Biochemist: What are we starting from?

The target, an HTH dtxR-type domain-containing protein from the Terrabacteria group: MESKKYSESLENYLEAICMHGGINVRSIDLAKQLKVSRASVNKAINTLIEEGLVEKELYGDISLTPKGKEISHKILWKHNLLKSFLINILKVEPEIANEEACGIEHSISDETGRKLEKFMEQLKTE

The starting nanobody: QVQLVESGGGLVQPGGSLRLSCAASGSRIPNLVVGWYRQAPGEQRESVASMISADLSSYADSVKGRFTISRDNAKNTVALQMNSLKPEDTAVYYCHAFEFYTPSGPQYWGQGTQVTVSS

Predicted complex (target, then binder):
């Protein structure tokens, strides 16, 4: 059974950090991408540090811990899979597809994701 | 294991353009999250652009709208098109990658290519 330990909001921060490379990510880039204040980023980052998922580097840059990488990779995998399905199979406009993938990714199980991925791979070979 | 080799740096005037290339070996680009970092003298290495898939990329706010990351799966390369260059873009640019499906796997770095923007 998949366990959801973290809120959608915190998962969105983990995903964003991973999308920027996961190492020495600047808080301003997260604030702009997520459309939140720097204060909100700082609060979320402190929570993620308490959970052992990120750490602050010299000068306040943010990096994923190994545990943070595992969780964020899974979230990013679902986002990428859903966005690709929406754009390439259903022909949804990319900006809309991104927004909808963000809304869906936190709600599907790993098993559903694996089945969708397998289905999409079969379409590429056929 | 995975090796990354950058090319395309150089000296350019403000407002100019450069195209950086990162050639990967030891793994295929679709299996990697590949991106670019840069480091100016006396500063920390910072994230510039990253490409997770053909449909998903991210940019630092400071370069959004000016830089475009792209891939060529046949050549196993990732490129960074840099337009409207400014003096503050002067840095060593590093290709960075990690394997997408191996969460605890290693990080890979190229040796860097110098970009200098000055009049």
């Amino acid at each position: 059974m998949e366990s959801k330990k973290y809120s959608e909001s915190l998962e969105n921060y983990l995903e964003a950090i991973c999308m920027h490379g996961g190492i020495n990510v600047r808080s301003i880039d997260l604030a702009k991408q997520l459309k939140v204040s720097r204060a909100s980023v700082n609060k979320a980052i402190n929570t993620l540090i308490e959970e052992g998922l990120v750490e602050k580097e010299l000068y306040g840059d943010i990096s994923l811990t190994p545990k943070g990488k595992e969780i964020s990779h899974k979230i990013l995998w679902k986002h990428n899979l859903l966005k690709s399905f929406l754009i390439n199979i259903l022909k949804v406009e990319p900006e809309i597809a991104n927004e909808e993938a963000c809304g869906i990714e936190h709600s599907i199980s790993d098993e559903t994701g694996r089945k969708l991925e397998k289905f999409m791979e079969q379409l590429k070979t056929e | 294991q995975v090796q990354l080799v950058e090319s395309g740096g150089g000296l350019v005037q403000p407002g100019g353009s450069l195209r950086l290339s990162c050639a990967a070996s030891g793994s295929r680009i679709p299996n990697l999250v590949v991106g670019w970092y840069r480091q100016a003298p006396g500063e920390q290495r910072e994230s510039v652009a990253s490409m997770i898939s053909a449909d998903l990329s991210s940019y630092a706010d400071s370069v959004k709208g000016r830089f475009t990351i792209s891939r060529d799966n046949a050549k196993n390369t990732v490129a960074l098109q840099m337009n409207s260059l400014k003096p503050e873009d002067t840095a060593v640019y590093y290709c960075h990658a990690f394997e997408f499906y191996t969460p605890s796997g290693p990080q890979y770095w190229g040796q860097g290519t110098q970009v200098t923007v000055s009049s």

Structural biologist: The nanobody, numbered sequentially, binds through its framework, CDR2 and CDR3 in the model. Its framework meets the target's loop around Ile23, CDR2 covers Met19 and the helix bearing Asn80, and CDR3 lies along His73 and Trp77. All structures and binding effects here are computed, not measured.

Biochemist: What does Y101L do in CDR3?

Structural biologist: Predicted binding is much weaker. Tyr101 rests against the target's Trp77 and hydrogen-bonds to Glu117. Leucine cannot make that bond, which may matter in this background, but the mutant has no reliable pose to inspect.

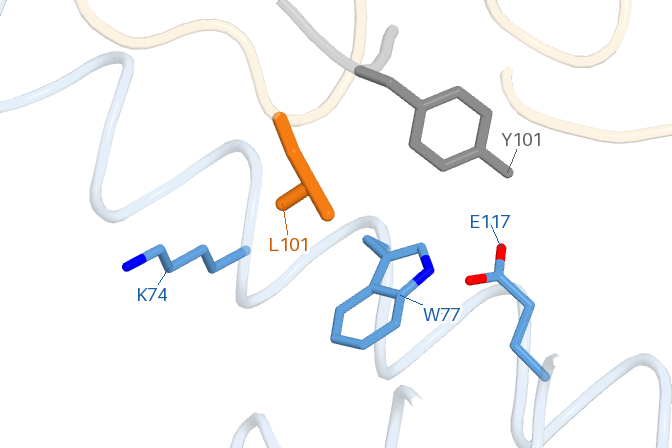
Y101L near target Lys74, Trp77 and Glu117, with the old side chain gray, the new one orange and target residues blue. Here and below, any dashes link polar atoms that lie close in one sampled model; the text counts only contacts that most of the models share.

Biochemist: And F100P, next door?

Structural biologist: It is predicted to diminish binding. Phe100 lies against the target's Leu76 and Trp77. The mutant's placement is uncertain, but proline removes the aromatic ring and constrains the backbone, and either could hurt.

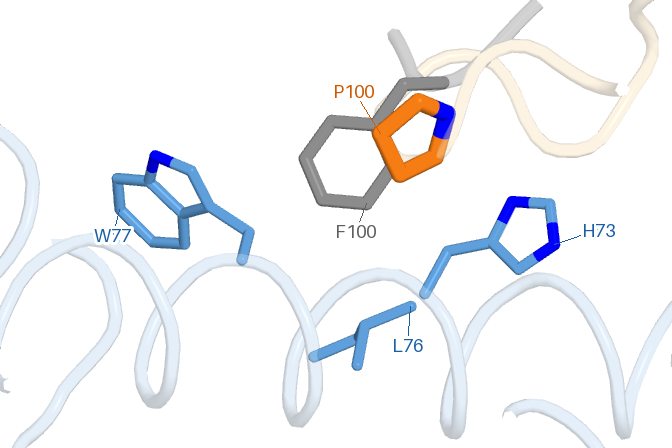
F100P beside target His73, Leu76 and Trp77.

Biochemist: What about L56Y in CDR2?

Structural biologist: That is inferior by the score. Leu56 fits against the target's Met19 and His79. Tyrosine may be too bulky there, though no dependable pose emerges.

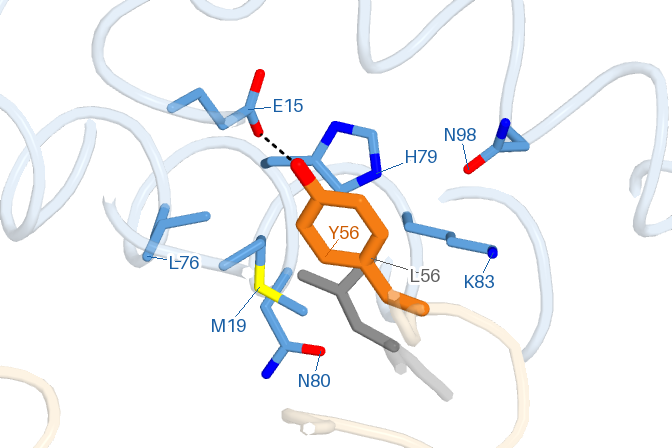
L56Y near target Met19, His79 and Asn80.

Biochemist: How does D55V/L56R/Y59H/G105A fare?

Structural biologist: The set is predicted to be deleterious. Originally, Asp55 touches the target's Ile87 and bonds through its backbone to Lys83, Tyr59 grazes His20, and Gly105 has no steady partner. Replacing hydrophobic Leu56 with a charge is suspect, but the pose is unresolved and no substitution can be singled out.

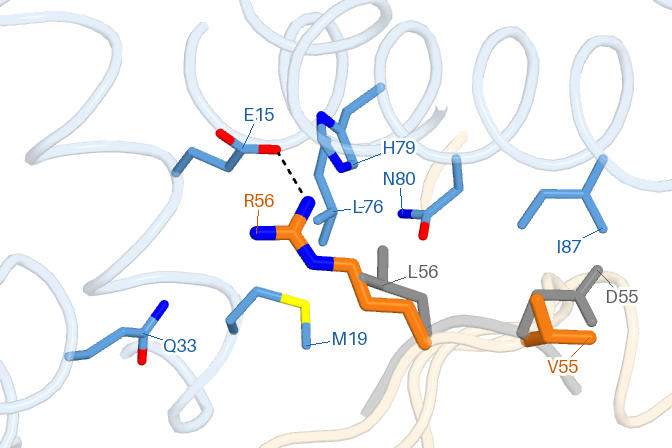
L56R and D55V near target Met19, His79 and Ile87.

Biochemist: And Q107D in CDR3?

Structural biologist: It is predicted to boost binding and becomes the current lead. Like glutamine, aspartate contacts the target's Ile23, but its negative charge adds a salt bridge to Lys69, the likely source of the gain.

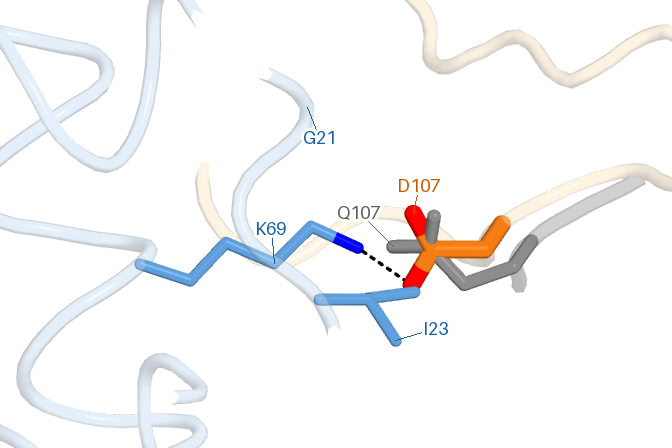
Q107D beside target Gly21, Ile23 and Lys69.

Biochemist: What does F100Y do on that background?

Structural biologist: Predicted binding is stronger, so it joins the current lead. Phe100 here touches the target's Leu76, Trp77 and Asn80. Tyrosine loses the Leu76 contact but keeps its ring against Trp77 and hydrogen-bonds to Asn80, plausibly a good trade. Framework Glu46 also gains packing with target Arg26.

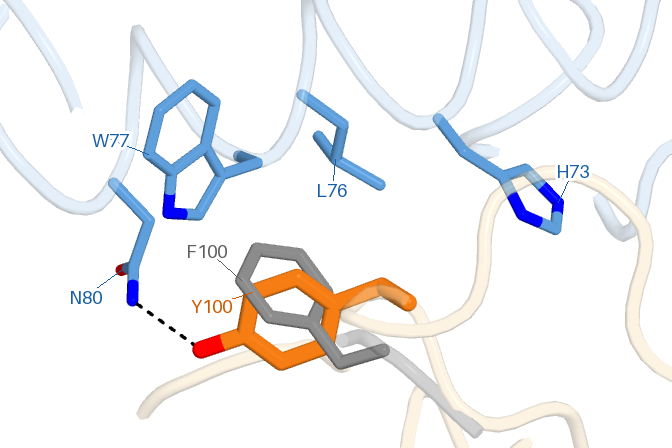
F100Y among target His73, Leu76, Trp77 and Asn80.

Biochemist: What about D107E?

Structural biologist: It is far inferior by the score, with no trustworthy pose. Glutamate keeps the charge but is a carbon longer, so fitting between the target's Ile23 and Lys69 may depend on aspartate's shorter reach.

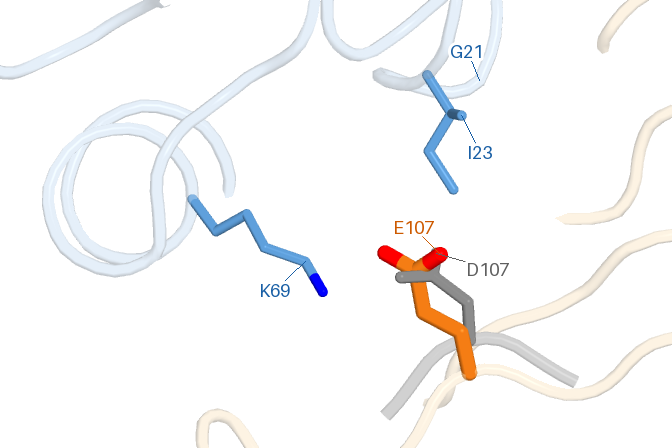
D107E laid onto the earlier design's pose, near target Gly21, Ile23 and Lys69.

Biochemist: And S53G/D55N/S57T/Y59N in CDR2?

Structural biologist: Together they are predicted to diminish binding sharply. In the current lead, Asp55's backbone bonds to the target's Lys83, Ser53 brushes Asn80, Tyr59 brushes His20, and Ser57 has no stable contact. Glycine might loosen the loop, but the mutant cannot be placed reliably and the cause remains open.

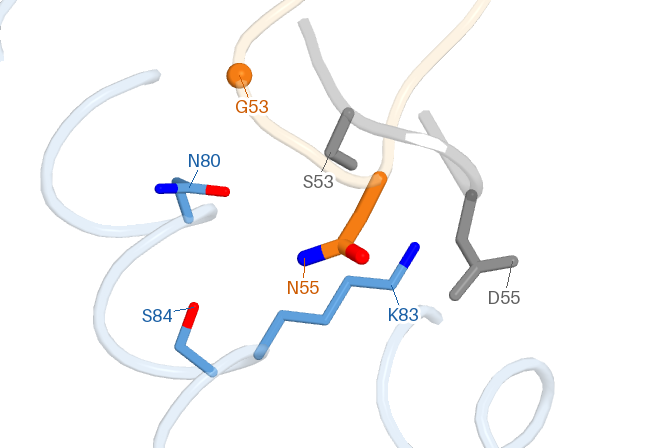
D55N and S53G near target Asn80, Lys83 and Ser84.

Biochemist: How about F98W/T102S/P103A/D107E in CDR3?

Structural biologist: Predicted binding is far weaker, and the pose is uncertain. Phe98 normally nestles against the target's Cys18, Gly21 and His73, Thr102's backbone bonds to His73, and Pro103 meets Glu70. D107E is heavily penalized alone, so this says little about the other substitutions.

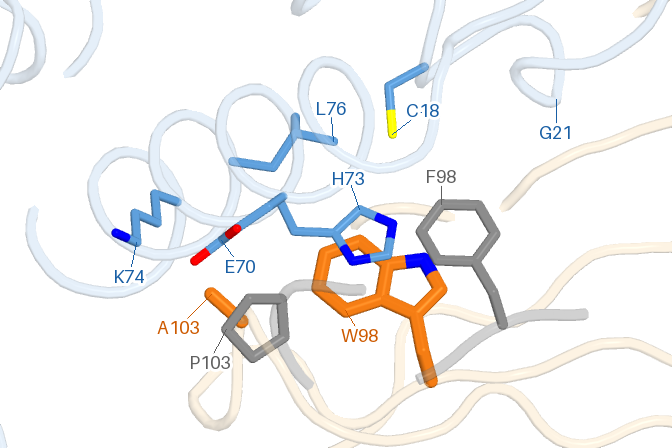
F98W and P103A near target Cys18, Gly21, Glu70 and His73.

Biochemist: What happens with E99K?

Structural biologist: This CDR3 charge reversal is predicted to be strongly deleterious. Glu99 only skims the target's His73, lysine finds no lasting partner, and Glu46 loses its packing with target Arg26. These small changes don't explain so large a drop.

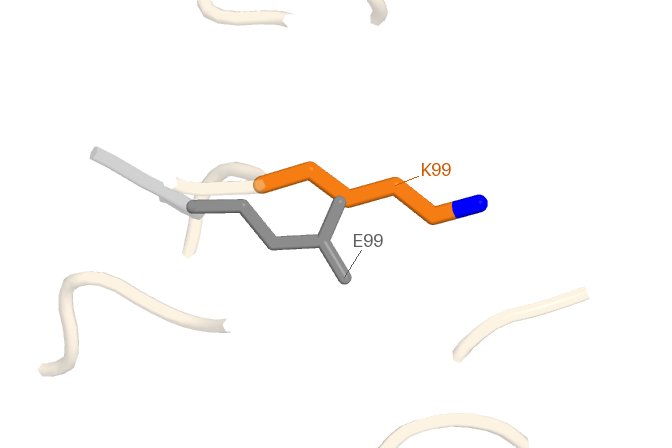
E99K, with no target residue close enough to draw.

Biochemist: And Y101L, now on the Q107D/F100Y background?

Structural biologist: Here it is predicted to be beneficial, and it is carried forward. Tyr101 contacts the target's Trp77, while leucine only grazes it. Glu46's packing with target Arg26 and Gly105's backbone bond to Lys69 also go, so contacts don't explain the gain. However, Tyr101 already lacks its bond to target Glu117 in this background, perhaps making it cheaper to replace.

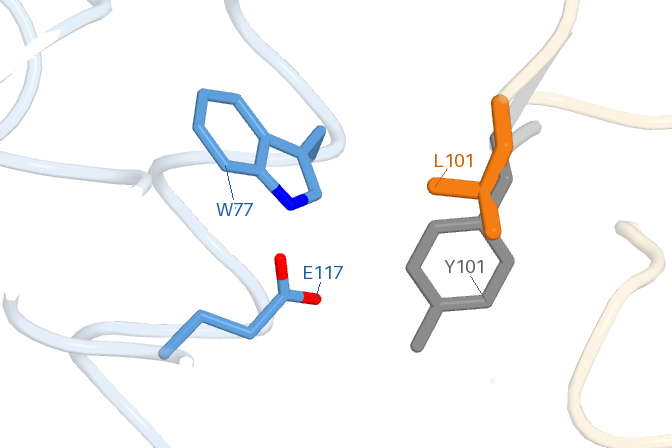
Y101L beside target Trp77 and Glu117.

Biochemist: What does D55Y do in CDR2?

Structural biologist: It is predicted to diminish binding greatly. Asp55 leans on the target's Lys83 and bonds to it through the backbone. Tyrosine could keep a backbone bond, and without a credible pose the loss is unexplained.

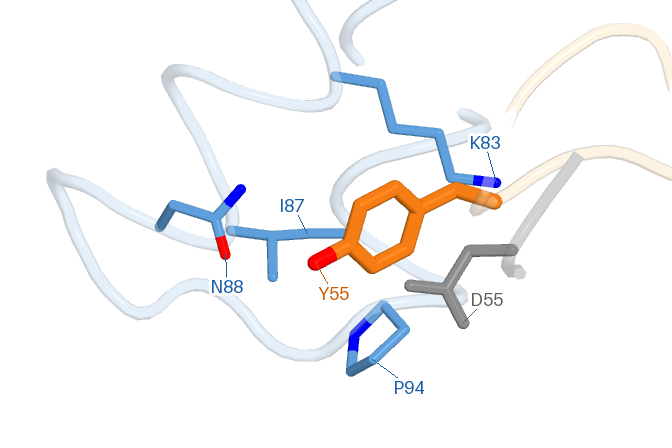
D55Y laid onto the earlier design's pose, near target Lys83, Ile87 and Asn88.

Biochemist: And S104I in CDR3?

Structural biologist: By the score, it is much inferior. Ser104 lightly touches the target's Pro66, Lys69 and Glu70. Branched isoleucine may be hard to accommodate in this version of the loop, but its position is unresolved.

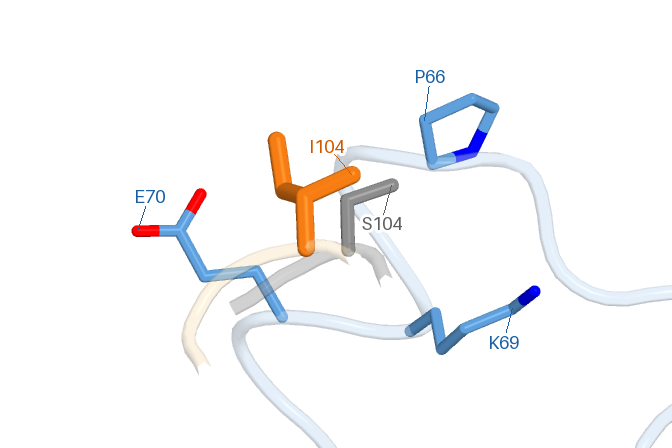
S104I near target Pro66, Lys69 and Glu70.

Biochemist: What about S57T alone?

Structural biologist: It is predicted to be neutral, so the current lead stays. Either side chain just brushes the target's Met19, leaving the added methyl little to do. Framework Tyr37 loses a bond to the backbone of target His20 without evident cost.

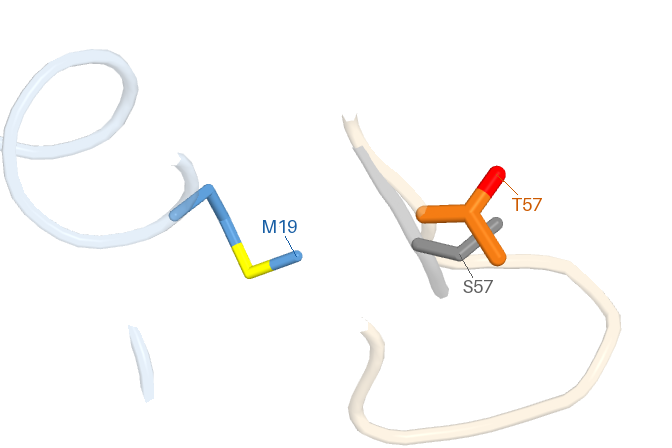
S57T beside target Met19.

Biochemist: And G105D in CDR3?

Structural biologist: Predicted binding is about the same, and it is not kept. Glycine grazes the target's Lys69 and His73; aspartate grazes only Lys69, forming no salt bridge. Elsewhere, Ser53 gains a bond to target Asn80 and Pro103 meets His73, while Tyr100 leaves Leu76 and backbone bonds to His73 and Glu70 disappear. These shifts may cancel.

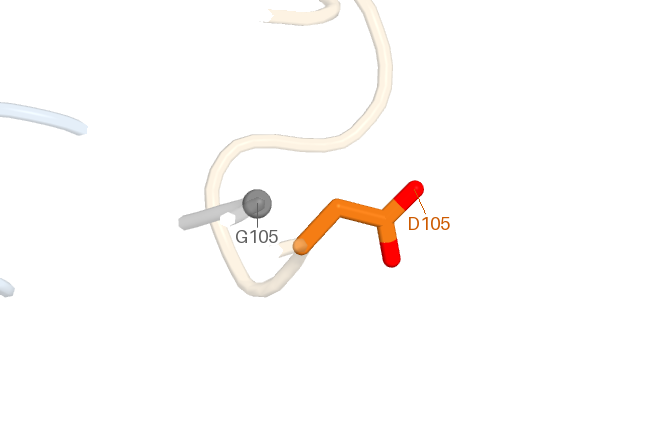
G105D, with no target residue near enough to show.

Biochemist: How does I29L/V34M/D55Y/S104I fare?

Structural biologist: It is superior by the score and becomes the current lead. Tyr55 keeps Asp55's interactions with the target's Lys83, adds packing against Ser84 and Ile87, and hydrogen-bonds to Asn88. Ile104 settles against Lys69, Glu70 and His73, more firmly than serine. Ser53 gains a bond to Asn80, while Tyr100 loses its own and its Leu76 contact, and Thr102 loses its bond to His73.

CDR1 positions 29 and 34 make no steady target contact before or after, but might alter how the loops sit. Since D55Y and S104I each score poorly alone, the gain appears to depend on the combination.

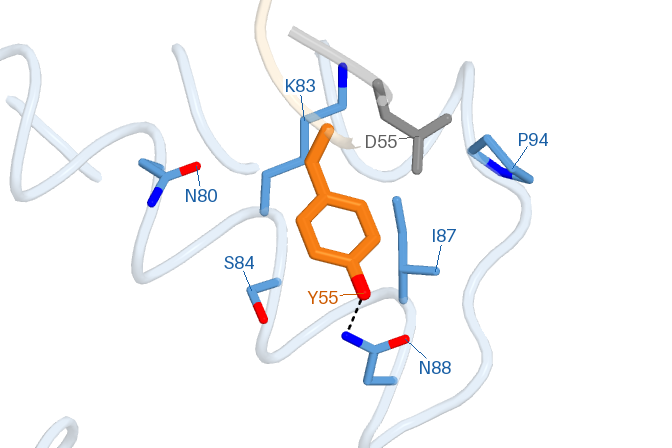
D55Y near target Lys83, Ser84, Ile87 and Asn88.

Biochemist: Which design is best overall?

Structural biologist: That one, carrying I29L/V34M/D55Y/F100Y/Y101L/S104I/Q107D. Its modelled interface is confident, and predicted binding is far stronger than at the start.

Its sequence: QVQLVESGGGLVQPGGSLRLSCAASGSRLPNLVMGWYRQAPGEQRESVASMISAYLSSYADSVKGRFTISRDNAKNTVALQMNSLKPEDTAVYYCHAFEYLTPIGPDYWGQGTQVTVSS

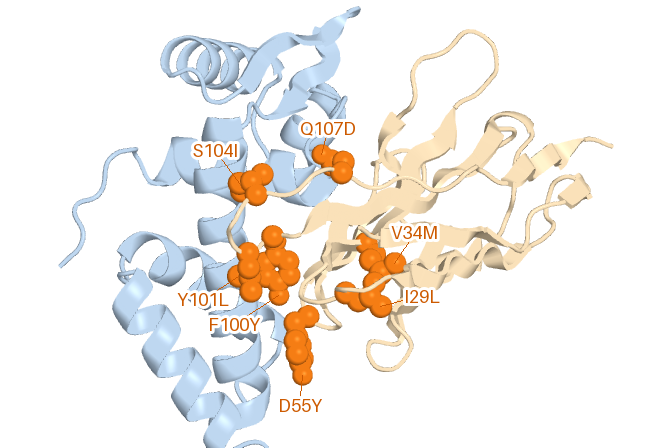
The final complex, target pale blue and binder pale orange, with side chains that differ from the start as orange spheres.

Biochemist: So what does this target want from a binder?

Structural biologist: The predictions favor a short acidic side chain at binder position 107 for the target's Lys69, tyrosine at 100 against Trp77, and leucine at 56 against Met19 and His79. The best model also retains Phe98 by target Gly21, Ile52 by Met19 and Leu76, framework Tyr37 by Ile23, and Glu46 paired with Arg26, though none is varied alone.

Other preferences are conditional. Leu101 is favored after Q107D/F100Y, and Tyr55 and Ile104 only together, alongside the CDR1 substitutions. The predictions argue against adding either of that pair alone, and against glutamate at 107, proline at 100, tyrosine at 56 and lysine at 99.